Side-chain preferences of a nanobody against bacterial peptide deformylase

The surface of bacterial peptide deformylase covered by this nanobody includes an acidic helix bearing a tyrosine, loops rich in proline and glycine, and a hydrophobic patch beside an arginine. All structures and binding effects described here are computed rather than measured, and may be mistaken.

Target sequence: MAILAISKLGNPILRQKAVPLTPAEIKKASFQQLIDDMFETMYDEPGIGLAAPQVGRSQQLVVMDCPGEGGFPKTVLINPTIQFYGPEQVEGWEGCLSVDGLRGKVTRPSTVRVTGLDRNAKPFDFEASGLYAVCIQHELDHLIGKLFIDRMTDFSTLTQMDEFQKYWQKEPASVI

Starting nanobody: EVQLVESGGGLVQAGGSLRLSCVASGIDVKKRVMAWYRQPPGNERDWVATIAREFLYYADSVKGRFTVSRDNAKNTLYLQMNSLEPEDTATYYCWDRKNRIWGQGTLVTVSS

Structure prediction before any mutation:
Amino acid sequence: MAILAISKLGNPILRQKAVPLTPAEIKKASFQQLIDDMFETMYDEPGIGLAAPQVGRSQQLVVMDCPGEGGFPKTVLINPTIQFYGPEQVEGWEGCLSVDGLRGKVTRPSTVRVTGLDRNAKPFDFEASGLYAVCIQHELDHLIGKLFIDRMTDFSTLTQMDEFQKYWQKEPASVI
Amino acid sequence: EVQLVESGGGLVQAGGSLRLSCVASGIDVKKRVMAWYRQPPGNERDWVATIAREFLYYADSVKGRFTVSRDNAKNTLYLQMNSLEPEDTATYYCWDRKNRIWGQGTLVTVSS
């Protein structure tokens, strides 16, 4: 397993629409290795989600893993589509491995229904809420060339990491 | 070899405080998503708190009373536990997501 380089803000790949995968492409050993390398990369940063454009691959692949009941299970999303956005909104602090050292508040639907293929090219269809829903939306934005900074509506909340840790880290409504 | 060693457990009265430590070796705590879990007597392990970079997550049962933090220079993860209740009695474990490993645990007993 390898640690992959993270594409940073300004790299054109972060602004491209990622290419969907066929089941045959998903089953190739090289693609399965990419999934494993993306998990290893995400663990090493660390992060709780990672999209293939962030590692220099313009493909519709997302990996996610956040422990605890306030998190979500180890997840692989291939060719994902949000079929439904819930009516309730949540505001939370977001960060991104590709937008290094910055945080900002983003408002997103707190529930989504998502479909796609798992790592075995089998279809999934499930509803997610809370941090899971926020993280799914964050990562799927990478697949259409969007970053969390594009979703911000109040740029006065754009904050450097050290200042976030000083003043905002203990805010009880923070959601990633 | 990766090792996690918890300490700081003991007997405390309800309403009291304790700080647990998890000293890590073989990893850099600053480069990990790490968590605290607890196992009440005769029960399964329950999630308590997670630290992911600068983001902190808490189980509803401990939110506002417990604080997770780390000291990167000492390679140590902390759990500050305030306003302890008898229901907080458990063996507390730290956990590293990447290696899926546990420490050996430290026992906390909260008397009424």

Numbering runs sequentially along each chain and follows no antibody scheme. Initially, the binder's CDR3 meets target E40, Y43 and D65, its CDR2 reaches target W93, R103 and F164, and its V33, T50 and W95 gather around target P67. Each step mutates the binder and is compared with the parent, the best design up to that point.

Provided R32H/Y57L is present, the binder's hold on the target is predicted to tighten. In CDR1, R32 grazes target D44 and P46, whereas histidine grazes only P46. In CDR2, leucine keeps the tyrosine's contact with target L131 and adds G70. The binder also shifts, bringing its F55 against target I48 and drawing its E54 away from target M161 and F164. Neither mutation can be credited alone, and both are carried forward.

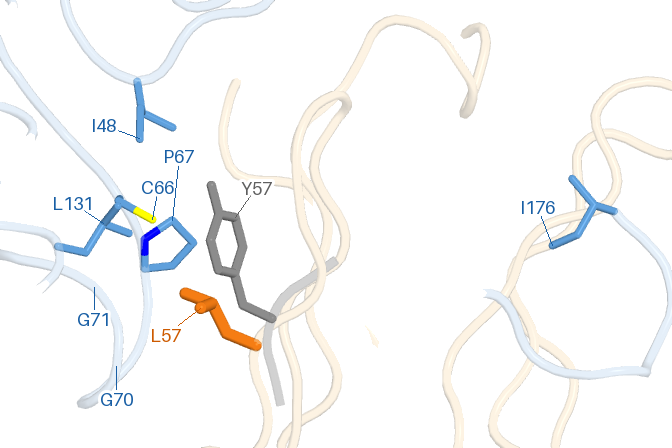
Y57L is shown with the old side chain in gray, the new in orange, and target residues including G70 and L131 in blue. Each close-up shows one of several predicted models, with close polar atoms joined by dashes; a bond that most other predictions lack is treated as absent in the text.

With E54N/W95V, modelled binding deteriorates sharply relative to the parent, which is retained. Asparagine in CDR2 lacks the charge that pairs E54 with target R103, and valine in CDR3 offers much less surface than the tryptophan resting on target P67. Either loss could matter, but the variant cannot be placed reliably on the target.

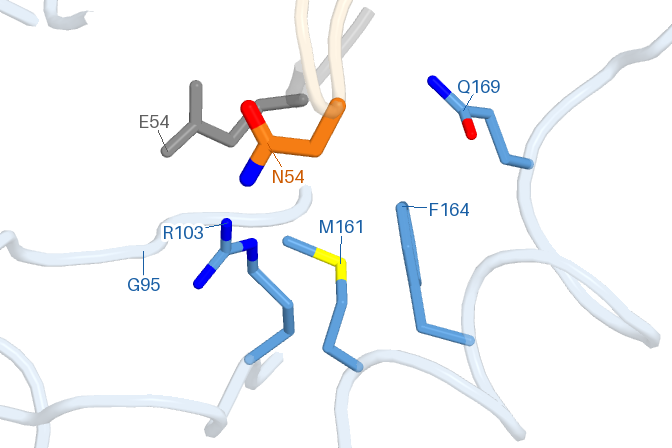
E54N is laid onto the parent's pose near target R103, M161 and F164.

L57H/R97K is expected to lower affinity greatly, so the parent stands. Histidine puts a polar ring where leucine touches target G70 and L131. In CDR3, R97 lies against target Y43 and hydrogen-bonds to the backbone of target G47 and D65. Lysine keeps the charge but lacks the branched guanidinium group, which may be needed to span these sites. No dependable complex emerges to confirm this.

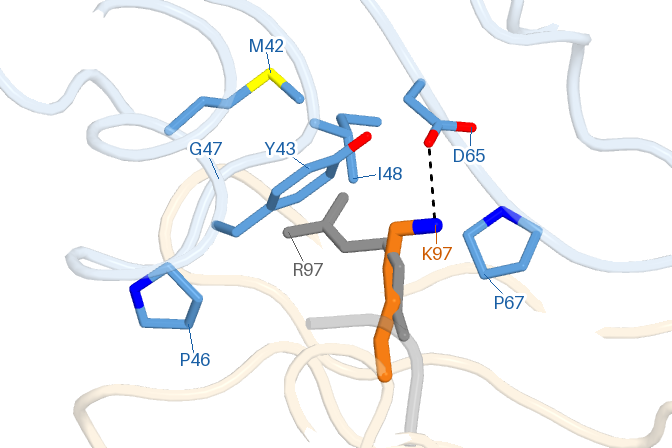
R97K is shown with target Y43, G47 and D65.

The E54D/K98R variant is thought to be better able to bind, and becomes the parent. The shorter aspartate preserves the salt bridge to target R103, while gaining contact with target M161 and a backbone hydrogen bond to target Q169. In CDR3, arginine retains the lysine's packing against target Y43 and D44 and its salt bridge to D44, and also pairs with E40. Its broad charged group plausibly suits acids one helical turn apart, although the mutations' contributions are not separated.

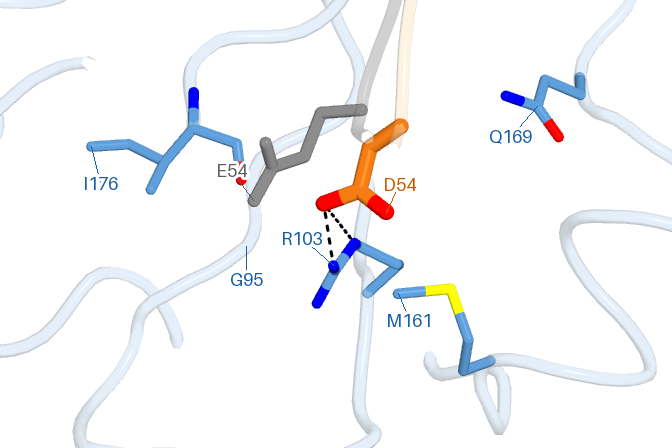
E54D is shown with target R103, M161 and Q169.

The D54F/R100T variant is computed to bind less tightly than the parent and is set aside. Phenylalanine touches target R103 and M161, but the salt bridge and the bond to target Q169 disappear. In CDR3, R100 hydrogen-bonds to target Y43 and pairs with target D65, whereas threonine makes no lasting contact. These losses apparently outweigh any relief from removing a positive charge near target K74.

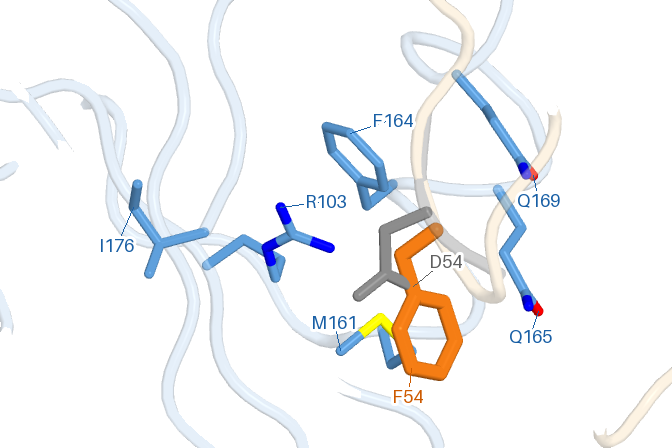
D54F is shown with target R103, M161 and Q169.

If D54W/R97V were made, binding would probably be severely compromised, and the parent is kept. Tryptophan brings a bulky, neutral ring to the acid's place beside target R103, and valine's side chain cannot donate the arginine's hydrogen bonds to target G47 and D65. With no credible bound arrangement, this explanation rests on the parent's contacts.

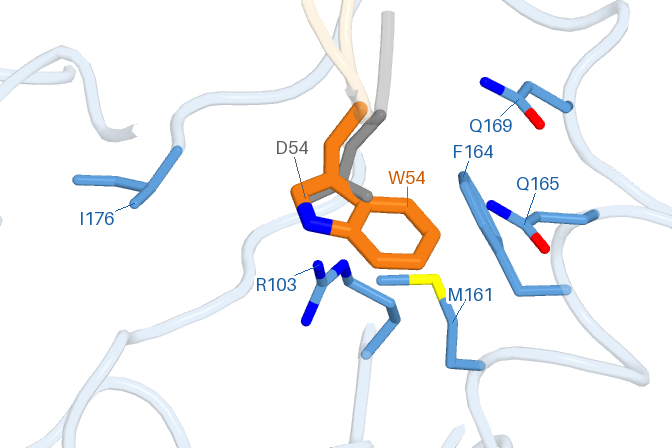
D54W is superimposed on the parent's pose beside target R103, M161 and F164.

Once A35I/D54Y is introduced, the predicted hold loosens greatly, and neither mutation is kept. Tyrosine, like phenylalanine, lies against target R103 and M161 without the aspartate's polar bonds. In CDR1, isoleucine reaches target P67, where alanine has no steady contact, but binder V33 and T50 lose their contacts with that proline. The added bulk may therefore displace existing packing.

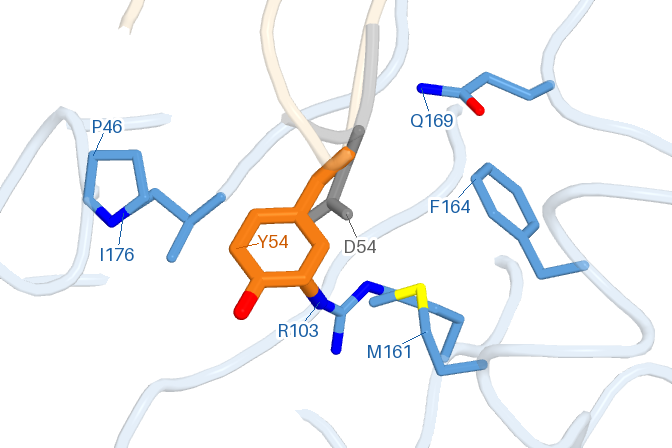
D54Y is shown with target R103, M161 and F164.

With R97M/R98K, computed binding falls far below that of the parent, which remains in place. Methionine is long but cannot reproduce the hydrogen bonds from binder R97 to the target backbone. Lysine restores a residue that earlier pairs with target D44 but not E40. The variant's own contacts are unknown because its placement is uncertain.

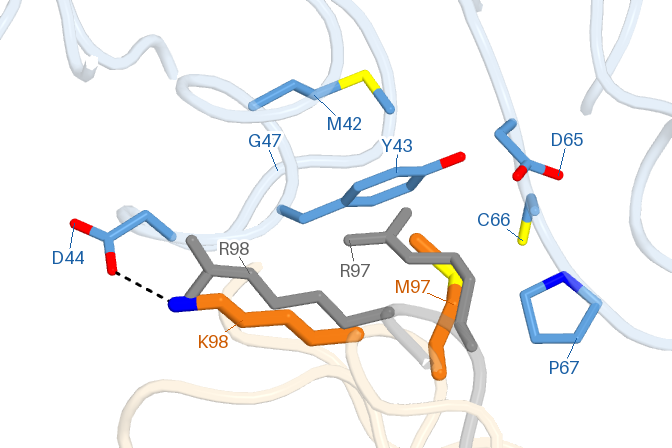
R97M/R98K is shown with target Y43, D44, G47 and D65.

H32I/T50L is expected to reduce affinity substantially and is discarded. Binder H32 only brushes target P46, while T50 in CDR2 fits against target P67 and hydrogen-bonds to its backbone. Leucine removes the hydroxyl and could crowd this loop, though the variant yields no trustworthy structure in which to check.

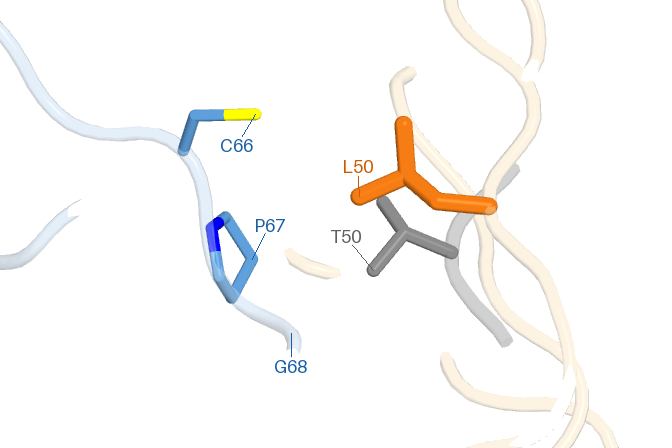
T50L is shown with target C66, P67 and G68.

The D54E/R97N variant is thought to be less able to bind, leaving the parent unchanged. Glutamate keeps the aspartate's interactions and adds contact with target F164. Asparagine hydrogen-bonds to target D65 and touches target P67, but gives up target Y43 and the G47 backbone. Its shorter reach is a plausible cause, although a cost from glutamate cannot be excluded.

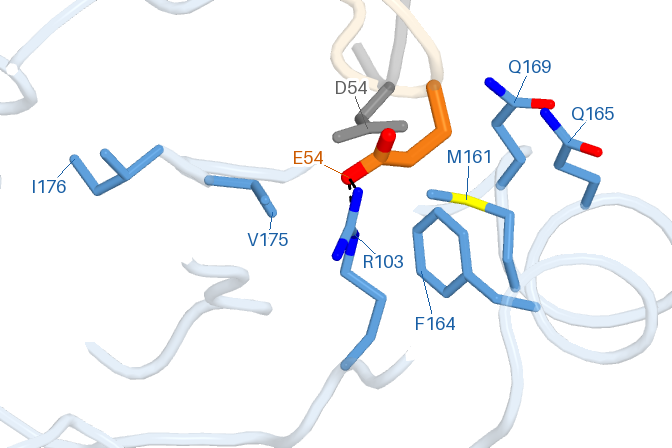
D54E is shown with target R103, M161, F164 and Q169.

The K30S/R97L variant is modelled as binding far less tightly than the parent and is not adopted. K30 in CDR1 has no persistent target partner, so suspicion falls on leucine, which cannot replace the arginine's bonds to target G47 and D65. The binding geometry is unresolved, however, and serine could act indirectly.

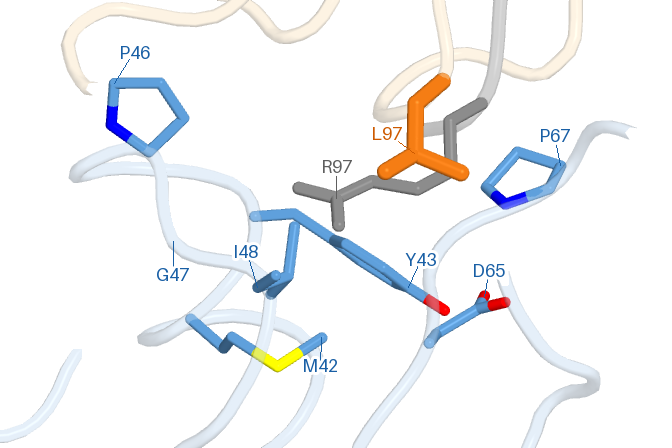
R97L is shown with target Y43, G47 and D65.

If L57Y were made, binding would probably improve, and this reversion becomes the parent. Tyrosine touches only target L131, whereas leucine also reaches G70 and A173, so the local contacts do not explain the gain. Elsewhere, binder R53 gains a salt bridge to target E45 and a hydrogen bond to the target P46 backbone, and binder D54 meets target F164. Binder T50 loses its bond to target P67, and binder F55 leaves target I48 and C66. Tyrosine may thus seat CDR2 more favorably overall. The result also hints that R32H drives the gain in the first step, although the backgrounds differ.

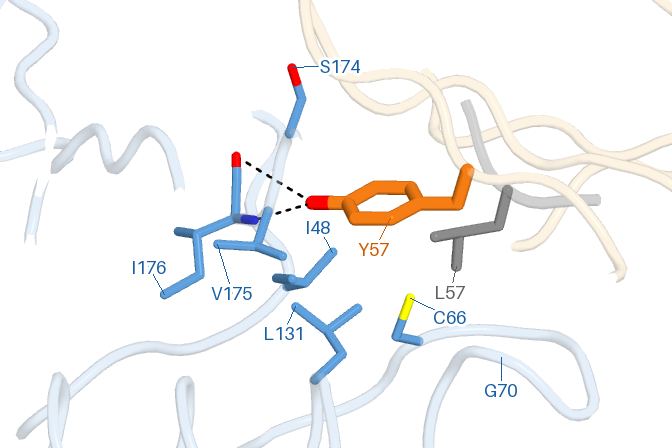
L57Y is shown with target I48, G70 and L131.

When Y57I/R97N is present, the binder's grip is predicted to weaken greatly, and the parent is retained. Isoleucine exchanges target L131 for G70, while asparagine again reaches target D65 and P67 but not Y43 or G47. Binder R53 loses its bond to target P46, and binder F55 trades target E94 and G95 for I48 and L131, suggesting that CDR2 is disturbed along with CDR3.

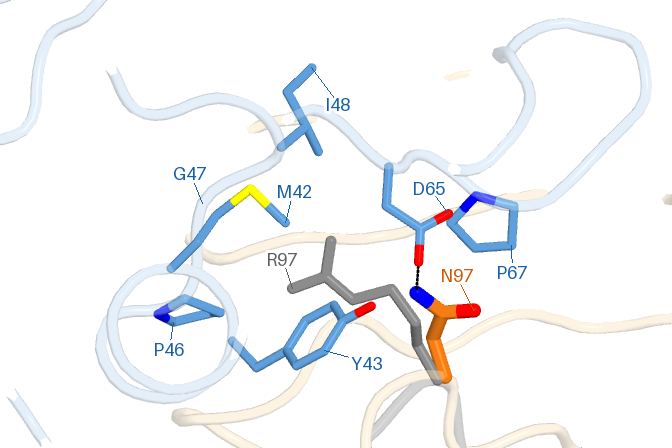
R97N is shown with target Y43, G47, D65 and P67.

With D54T/R98F, predicted binding deteriorates severely, so the pair is dropped. Both replacements are neutral, removing the charges that pair with target R103 on one side and target E40 and D44 on the other. Lost charge complementarity is a reasonable inference, though no convincing complex is obtained.

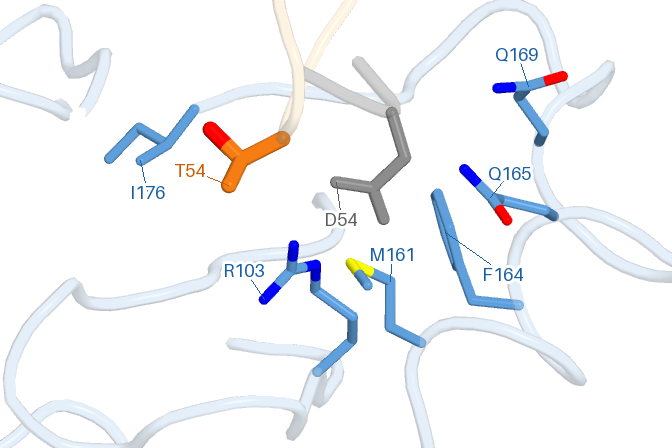
D54T is overlaid on the parent's pose near target R103, M161 and Q169.

A35V/F55R is expected to lower affinity steeply and is not carried forward. In the parent's CDR2, F55 nestles among target W93, E94, G95, R103, F164, V175 and I176. Arginine would bring a positive charge into this largely nonpolar site beside R103, while valine at binder position 35 might crowd the packing around target P67. Neither effect can be confirmed without a reliable pose.

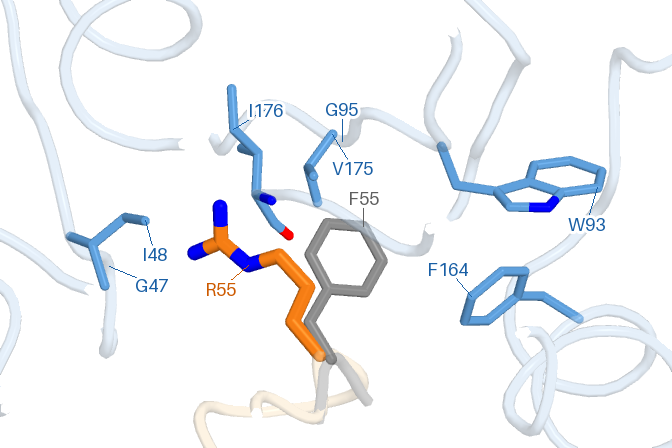
F55R is laid onto the parent's pose among target W93, F164, V175 and I176.

The best design overall carries R32H/E54D/K98R and is predicted to bind far better than the starting nanobody, through a confidently modelled interface.

Final sequence: EVQLVESGGGLVQAGGSLRLSCVASGIDVKKHVMAWYRQPPGNERDWVATIARDFLYYADSVKGRFTVSRDNAKNTLYLQMNSLEPEDTATYYCWDRRNRIWGQGTLVTVSS

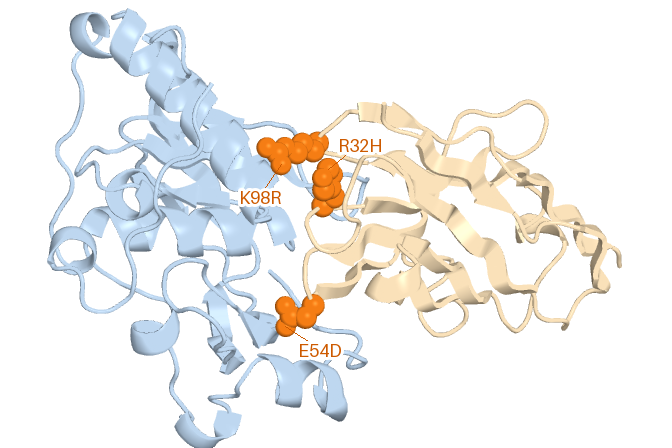
The final complex is shown with the target in pale blue, the binder in pale orange, and binder H32, D54 and R98 as orange spheres.

The predictions favor a binder that presents arginines from CDR3, with R97 bonding to the backbone of target G47 and D65, R98 pairing with target E40 and D44, and R100 engaging target Y43 and D65. In CDR2 they favor an acid at position 54, preferably aspartate, opposite target R103, phenylalanine at 55 in the hydrophobic patch, and tyrosine at 57 against target L131. Near target P46 and P67, the preferred binder has H32, V33, a small A35, T50 and a broad W95. The changes to avoid are neutralizing position 54, replacing the CDR3 arginines, charging position 55, shrinking position 95, and enlarging positions 35 or 50. Only the preference for tyrosine over leucine at 57 rests on an isolated mutation; the others are inferred from paired changes and modelled contacts.